Fitting a minibinder to a four-helix bundle

How does a small protein hold on to helices where greasy side chains lie among lysines and arginines? It has to cover the nonpolar surface without stranding the charges nearby. Our target is a four-helix bundle protein from Chloroflexota, possibly just one domain of it, and our binder has 91 residues. Every structure and binding change here is a computer's prediction, not a laboratory observation.

Target sequence: MNMAKGDDIEARLVQFAVRIIKVCTALPKSPEGRHIRGQLVRSGTAPAPNYAEGRGAESTKDFIHKLKICLKELNEIRVWLLIVQESEMLPANL

Starting binder: EEEEDEDIDEIIDEFFDEVRDKGDISIKSLSILLQFAKTNPDIREILKDILEFYLAPFRYLYRRASSGSRARRRAEIAIREVEYLLSELNQ

Computed backbone of the complex, before any changes:
């Protein structure tokens, strides 16, 4: 599996954060753009769900707890990106 | 009457109930951003990363769930939905 290993997951989390930052730099410098930028930077550094999957370091219950936290952060990213789309804060090609 | 080993299926079922009922995560709701992803390569890669972050946890839950259980079927459905959305992003 192309993303099953822990070091693979860490590299993907770094790439994810970099892409979030790239989107953030394209947001307007208005107060609205700055607010969304702060939210996206915070959510883009959210706890790694794949790291909690570090399978065997934690109980299944503990893993599910960490997974819920990560899914909540990913959902926040989704909502902020939707707001960016609906408010047309990014050009179509960036 | 209750055993720790059998509680794993219940824990997984409760997880999927919370995901569905709270609306915090809806894998289907990510499809709303597919149009944004089609016109923005950075959004496209971000959505791919989000979807791939789901796969390993969902596959872990699938392996932990008992064969034939509702919990395993729910994990399988979640995996299939993520894979479908990834295939849409690769078009």
């Amino acid at each position: 599996m192309n993303m099953a290993k822990g070091d693979d997951i860490e590299a993907r989390l770094v790439q994810f954060a970099v892409r979030i930052i790239k989107v953030c730099t394209a947001l307007p410098k208005s107060p609205e753009g700055r607010h969304i930028r702060g939210q996206l930077v915070r959510s883009g550094t959210a706890p790694a769900p794949n790291y909690a999957e570090g399978r065997g370091a934690e109980s299944t219950k503990d893993f599910i707890h960490k997974l819920k936290i990560c899914l909540k952060e990913l959902n926040e990213i989704r909502v902020w990106l939707l707001i960016v789309q609906e408010s047309e804060m990014l050009p179509a090609n960036l | 009457e209750e055993e720790e080993d059998e509680d794993i299926d219940e824990i997984i079922d409760e997880f999927f109930d919370e995901v569905r009922d709270k609306g915090d995560i809806s894998i289907k709701s990510l499809s709303i951003l597919l149009q944004f992803a089609k016109t923005n390569p950075d959004i496209r890669e971000i959505l791919k990363d989000i979807l791939e972050f789901y796969l390993a946890p969902f596959r872990y839950l699938y392996r932990r769930a008992s064969s034939g259980s509702r919990a395993r079927r729910r994990a399988e459905i979640a995996i299939r939905e993520v894979e479908y959305l990834l295939s849409e992003l690769n078009q």

Each mutant is built on the baseline, the best design so far, and compared with it.

1. In which direction do I46G and D49S push binding? In the binder's third helix, Ile46 rests against the target's Arg19 and Ile20, while Asp49 touches Phe16 and forms a salt bridge with Arg19. Downward, the prediction says, so both are dropped. The smaller residues only graze the target, and the binder shifts. Lost nonpolar contact and glycine's weakness in helices are plausible causes, though neither mutation is tested alone.

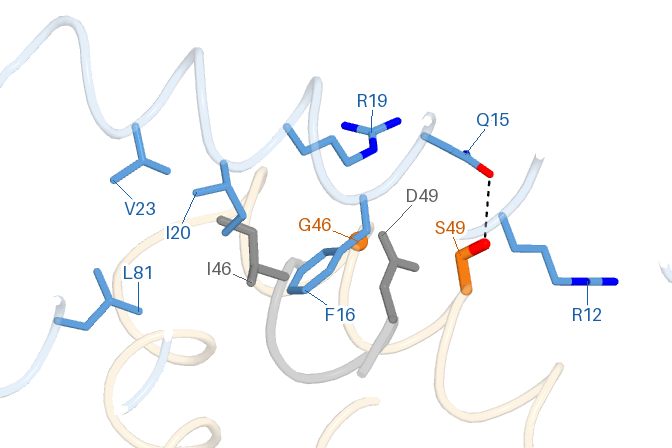
I46G and D49S near Arg12, Phe16, Arg19 and Ile20, with old side chains gray, new ones orange and target residues blue. These views use one predicted model apiece and draw its polar contacts as dashes; the description keeps to bonds found in a majority of the models.

2. If the P57A mutant were made, would it lose grip on the target? Pro57, also in the third helix, meets the target's Pro49, Phe63 and Leu67. No, its predicted grip tightens greatly, and it becomes the baseline. Ala57 itself only brushes the target, but the binder's Phe53 leaves Arg12 and Phe16 and now lies among Met3, Ile9, Leu13, Tyr51, Cys70, Leu71 and Leu74. Alanine supplies the backbone NH that proline lacks, which probably lets the helix seat itself better.

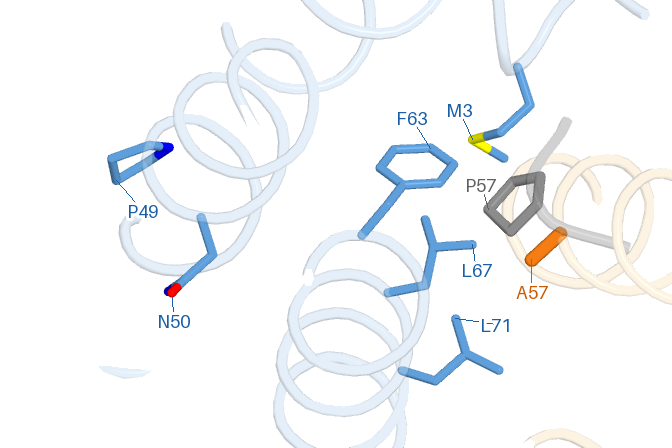
P57A with the target's Met3, Pro49, Phe63, Leu67 and Leu71.

3. Will F36W let the binder engage more strongly? Phe36, in the second helix, covers the target's Val84, Gln85 and Leu90. No, about as strongly in the model, and the baseline stays. Tryptophan reaches Leu81 too, but the binder's Ile43 loses Val23. The larger ring seems to fit without adding much.

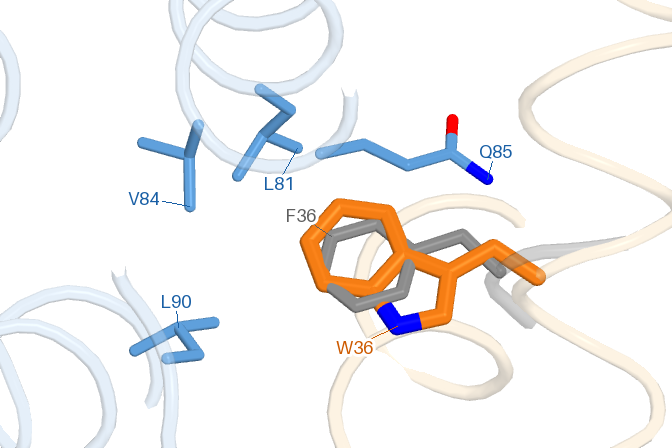
F36W beside the target's Leu81, Val84, Gln85 and Leu90.

4. Do L33P and D49A help, hurt or make no difference? Second-helix Leu33 lies against the target's Arg78, Leu81 and Leu82; Asp49 now pairs with Arg12 and touches Phe16. They are computed to be neutral, and neither is kept. Pro33 trades Arg78 for Gln85, while Ala49 retains only Phe16. That salt bridge appears dispensable, and a helical proline is not always costly.

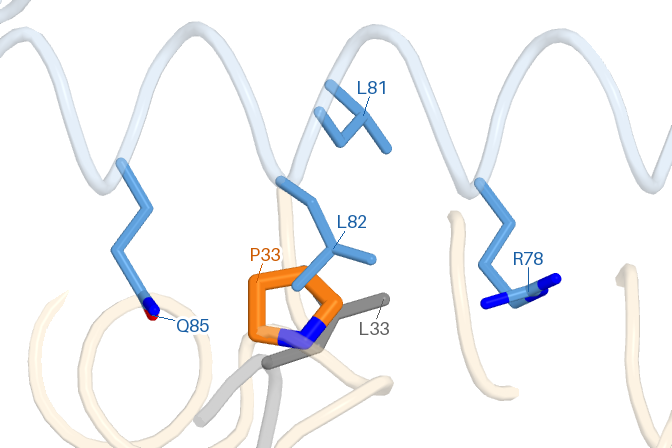
L33P facing the target's Arg78, Leu81, Leu82 and Gln85.

5. Should we expect I46L to boost binding? Ile46 now contacts the target's Phe16, Arg19 and Ile20. No, the model expects no change, so isoleucine stays. Leucine holds the same partners and adds Leu81, suggesting that either aliphatic shape can fill this space.

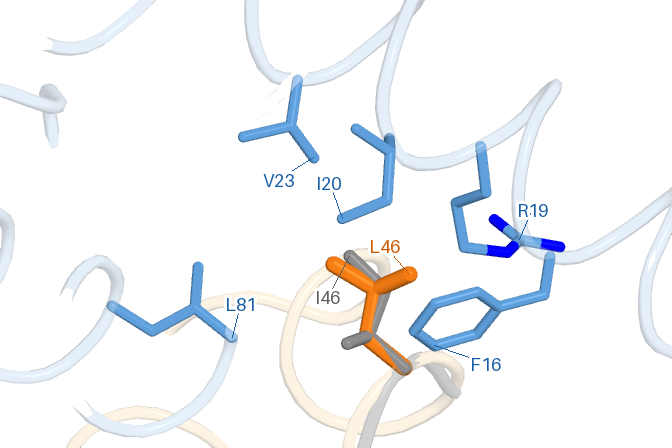
I46L among the target's Phe16, Arg19, Ile20 and Leu81.

6. Which way do F15A and G23H move binding? Phe15, in the first helix, spans the target's Ile64, Leu67, Lys68 and Leu71; Gly23, in a loop, skims Asn75. Nowhere; predicted binding stays put, as does the baseline. Ala15 keeps only Lys68, His23 finds Val79, and the binder's Glu18 loses its bridge to Lys68. The ring may matter less than it appears to, or histidine may compensate.

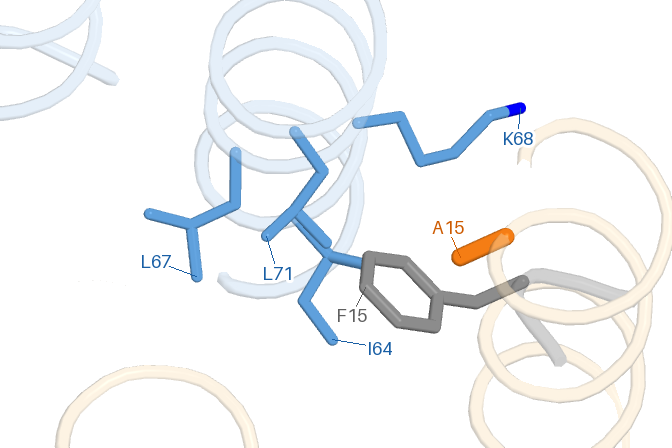
F15A opposite the target's Ile64, Leu67, Lys68 and Leu71.

7. Would F53H loosen the binder's grip? Phe53 occupies the largely nonpolar pocket that includes the target's Ile9, Leu13, Tyr51, Cys70 and Leu74. Yes, the predicted grip loosens sharply, and the mutant is discarded. His53 holds on to Leu74 alone. A smaller, polar ring probably fills the pocket poorly and gets little in return for shedding water.

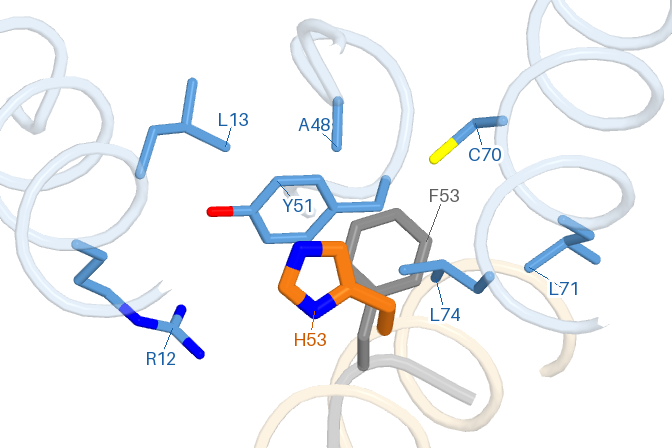
F53H with the target's Leu13, Tyr51, Cys70, Leu71 and Leu74.

8. Will E52V and Y54R strengthen the engagement? In the third helix, Glu52 pairs with the target's Arg12, and Tyr54 touches Leu71 and Leu74 while hydrogen-bonding to the backbone of Asn75. No, modelled binding is about as strong, and we keep neither. Val52 still leans on Arg12, and Arg54 on Leu71. The lost interactions apparently contribute little on balance.

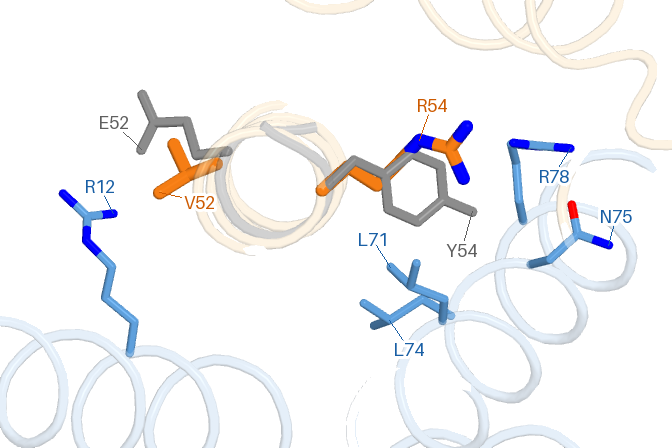
E52V and Y54R near the target's Arg12, Leu71, Leu74 and Asn75.

9. How would you rate I32L with F53I? Ile32, in the second helix, touches the target's Leu82 and makes a backbone hydrogen bond with Gln85; Phe53 sits in its pocket. The pair hurts predicted binding and is set aside. Leu32 makes only glancing contact, and Ile53 reaches Arg12, Leu13 and Leu74 but loses the rest of the pocket. As with histidine, incomplete filling is a likely cause, although I32L may share the blame.

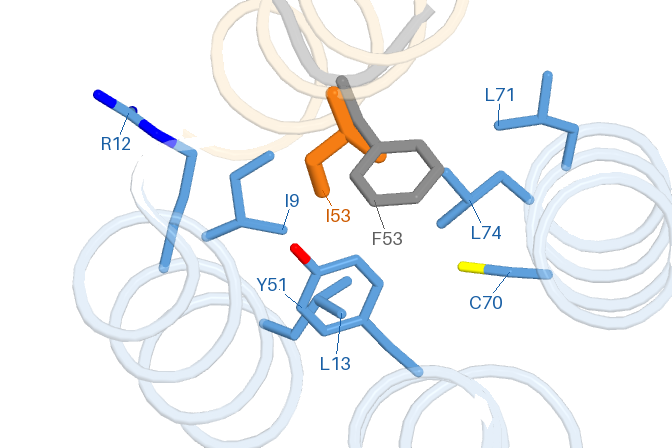
F53I amid the target's Ile9, Arg12, Leu13, Tyr51 and Leu74.

10. Is a boost likely from E18W? Glu18, in the first helix, forms salt bridges with the target's Lys68 and Lys72. No, the calculation shows no real change, and glutamate remains. Tryptophan lies along both lysines and reaches Leu71. Lysine's hydrocarbon stem can support a ring, which perhaps offsets the lost charge pairing.

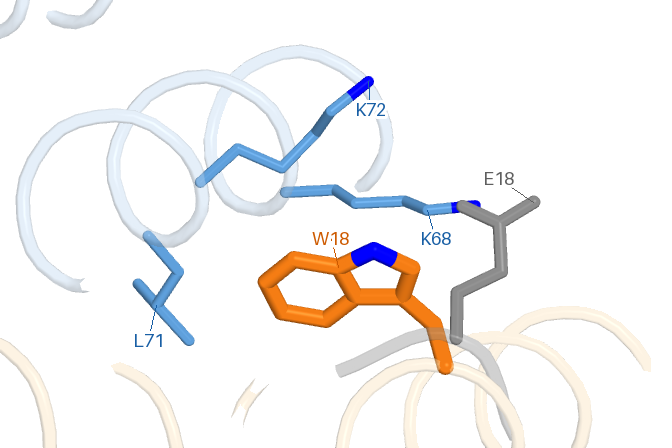
E18W against the target's Lys68, Leu71 and Lys72.

11. Where do D42G and R64K take binding? In the third helix, Asp42 bridges to the target's Arg19 and Lys22, and Arg64 hydrogen-bonds to Thr60. Predicted binding holds level, and the baseline stands. Gly42 has no lasting contact, and Lys64 touches Thr60 without the bond. The binder's Asp49 picks up Arg19, possibly covering part of the loss.

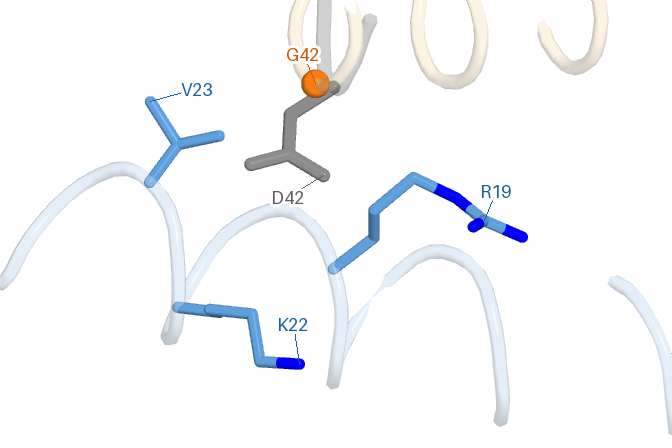
D42G near the target's Arg19, Lys22 and Val23.

12. Would a binder carrying F36Y and D42E lose grip? Phe36 lies over the target's Val84, Gln85 and Leu90, and Asp42 pairs with Arg19 and Lys22. No, its computed grip stays the same, and neither goes forward. Tyr36 retains just Gln85, while Glu42 preserves both salt bridges. Both positions seem tolerant, unless the effects cancel.

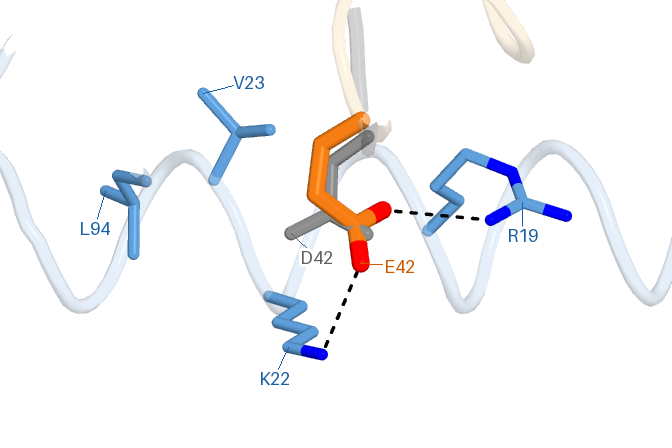
D42E beside the target's Arg19, Lys22 and Val23.

13. Will E18D make the binder hold more firmly? Glu18 reaches both Lys68 and Lys72 on the target. No, about as firmly by prediction, so the baseline is unchanged. The shorter aspartate pairs only with Lys68. Such bridges probably earn little because water competes for the charges.

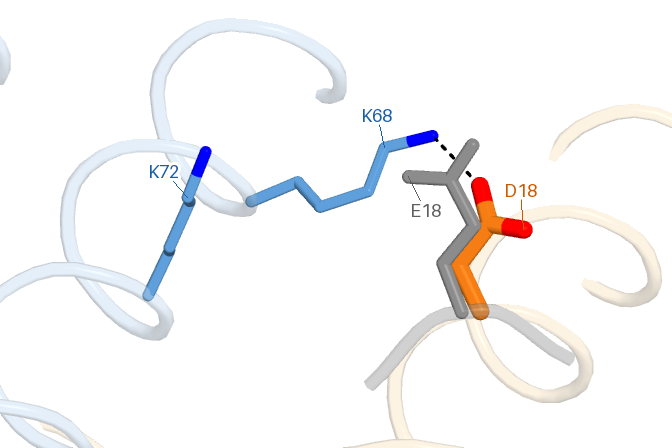
E18D with the target's Lys68 and Lys72.

14. Are F15L and D49E helpful, harmful or neutral? Phe15 covers the target's Ile64, Leu67, Lys68 and Leu71, while Asp49 meets Arg12 and Phe16. They help in the model, and together form the new baseline. Leu15 contacts Lys68 and Leu71, and Glu49 keeps aspartate's partners. The binder's Asp7 gains a salt bridge to Lys61, and its Val19 a backbone hydrogen bond to Asn75. The first helix may settle better, or glutamate may stabilize the third; we cannot credit either mutation alone.

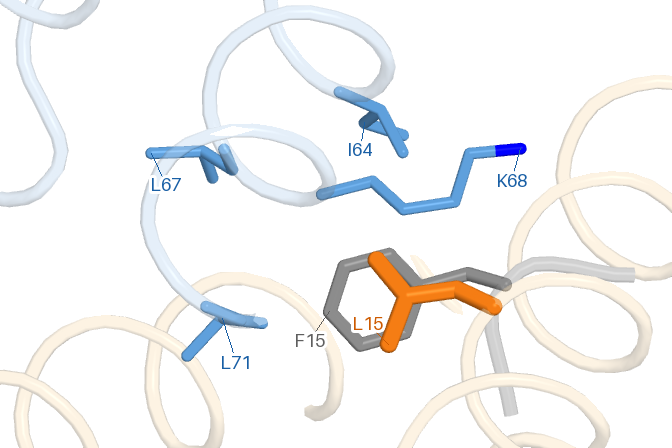
F15L alongside the target's Ile64, Leu67, Lys68 and Leu71.

15. Should we anticipate a gain from E52I and Y60F? Glu52 pairs with the target's Arg12, and Tyr60, further along the third helix, contacts Met3, Phe63 and Leu67. No, predicted binding is much the same, and both are left behind. Ile52 touches Arg12 without a salt bridge, and Phe60 adds Ile64. Neither the charge nor the hydroxyl looks essential.

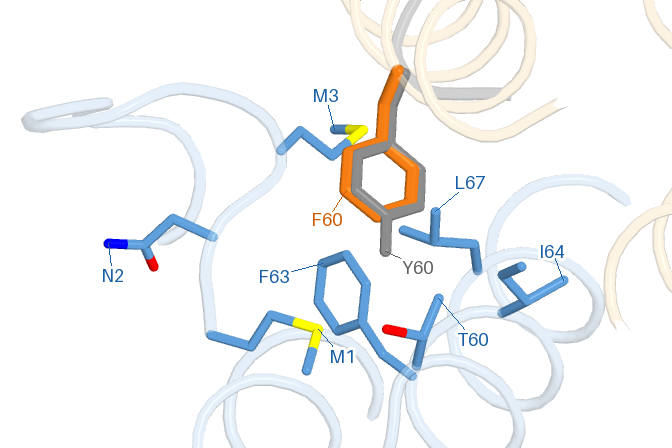
Y60F near the target's Met3, Phe63, Ile64 and Leu67.

16. In which direction do E3Q and I25F push binding? Both sit in loops: Glu3 has no stable target contact, and Ile25 skims the target's Asn75 and Arg78. In neither direction, by the model's account, so the baseline remains. Gln3 stays clear of the target and Phe25 merely brushes Asn75, so both are probably too peripheral to matter much.

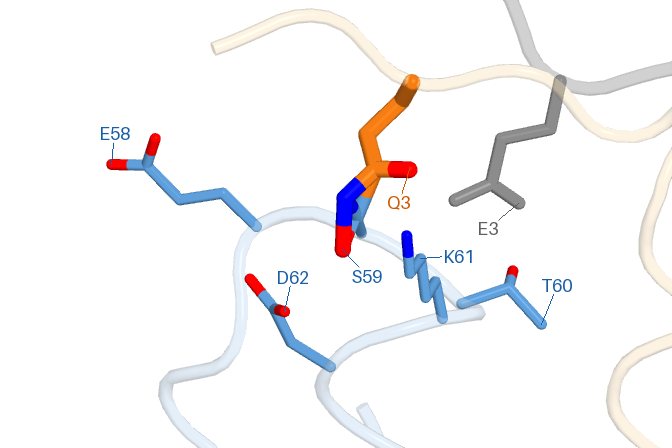
E3Q, with the old binder overlaid on the new pose, and the target's Glu58, Thr60 and Lys61.

The best design overall is mutant 14, which carries P57A, F15L and D49E and is predicted to bind far better than the starting binder.

Final binder: EEEEDEDIDEIIDELFDEVRDKGDISIKSLSILLQFAKTNPDIREILKEILEFYLAAFRYLYRRASSGSRARRRAEIAIREVEYLLSELNQ

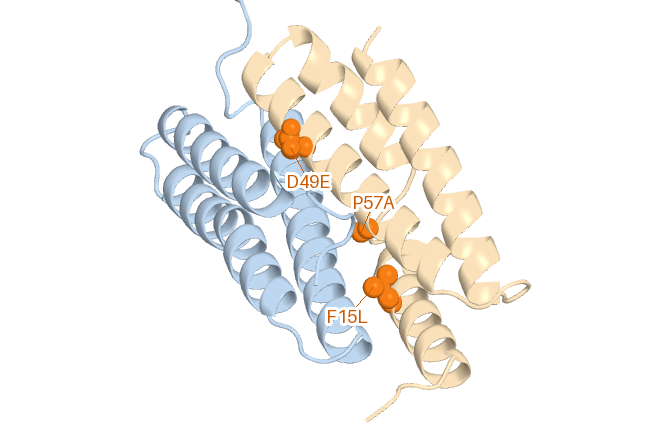
The final complex, with the target pale blue, the binder pale orange and side chains that differ from the start as orange spheres.

So what does this target want? Above all, the predictions favor phenylalanine at binder position 53, filling the pocket around the target's Leu13, Tyr51 and Leu74, and alanine rather than proline at 57. They support an aliphatic side chain at 46, over the target's Phe16 and Ile20, and Leu15 in combination with Glu49. Rings at 36 and 60 cover further nonpolar patches, with some freedom in the choice of ring.

Acidic residues at binder positions 18, 42, 49 and 52 complement the target's lysines and arginines, yet each can lose its charge in some mutant without a predicted penalty. Added bulk at 18 or 36 brings no computed gain. The predictions argue against a smaller or more polar residue at 53, a proline at 57, and cutting back 46 and 49 together.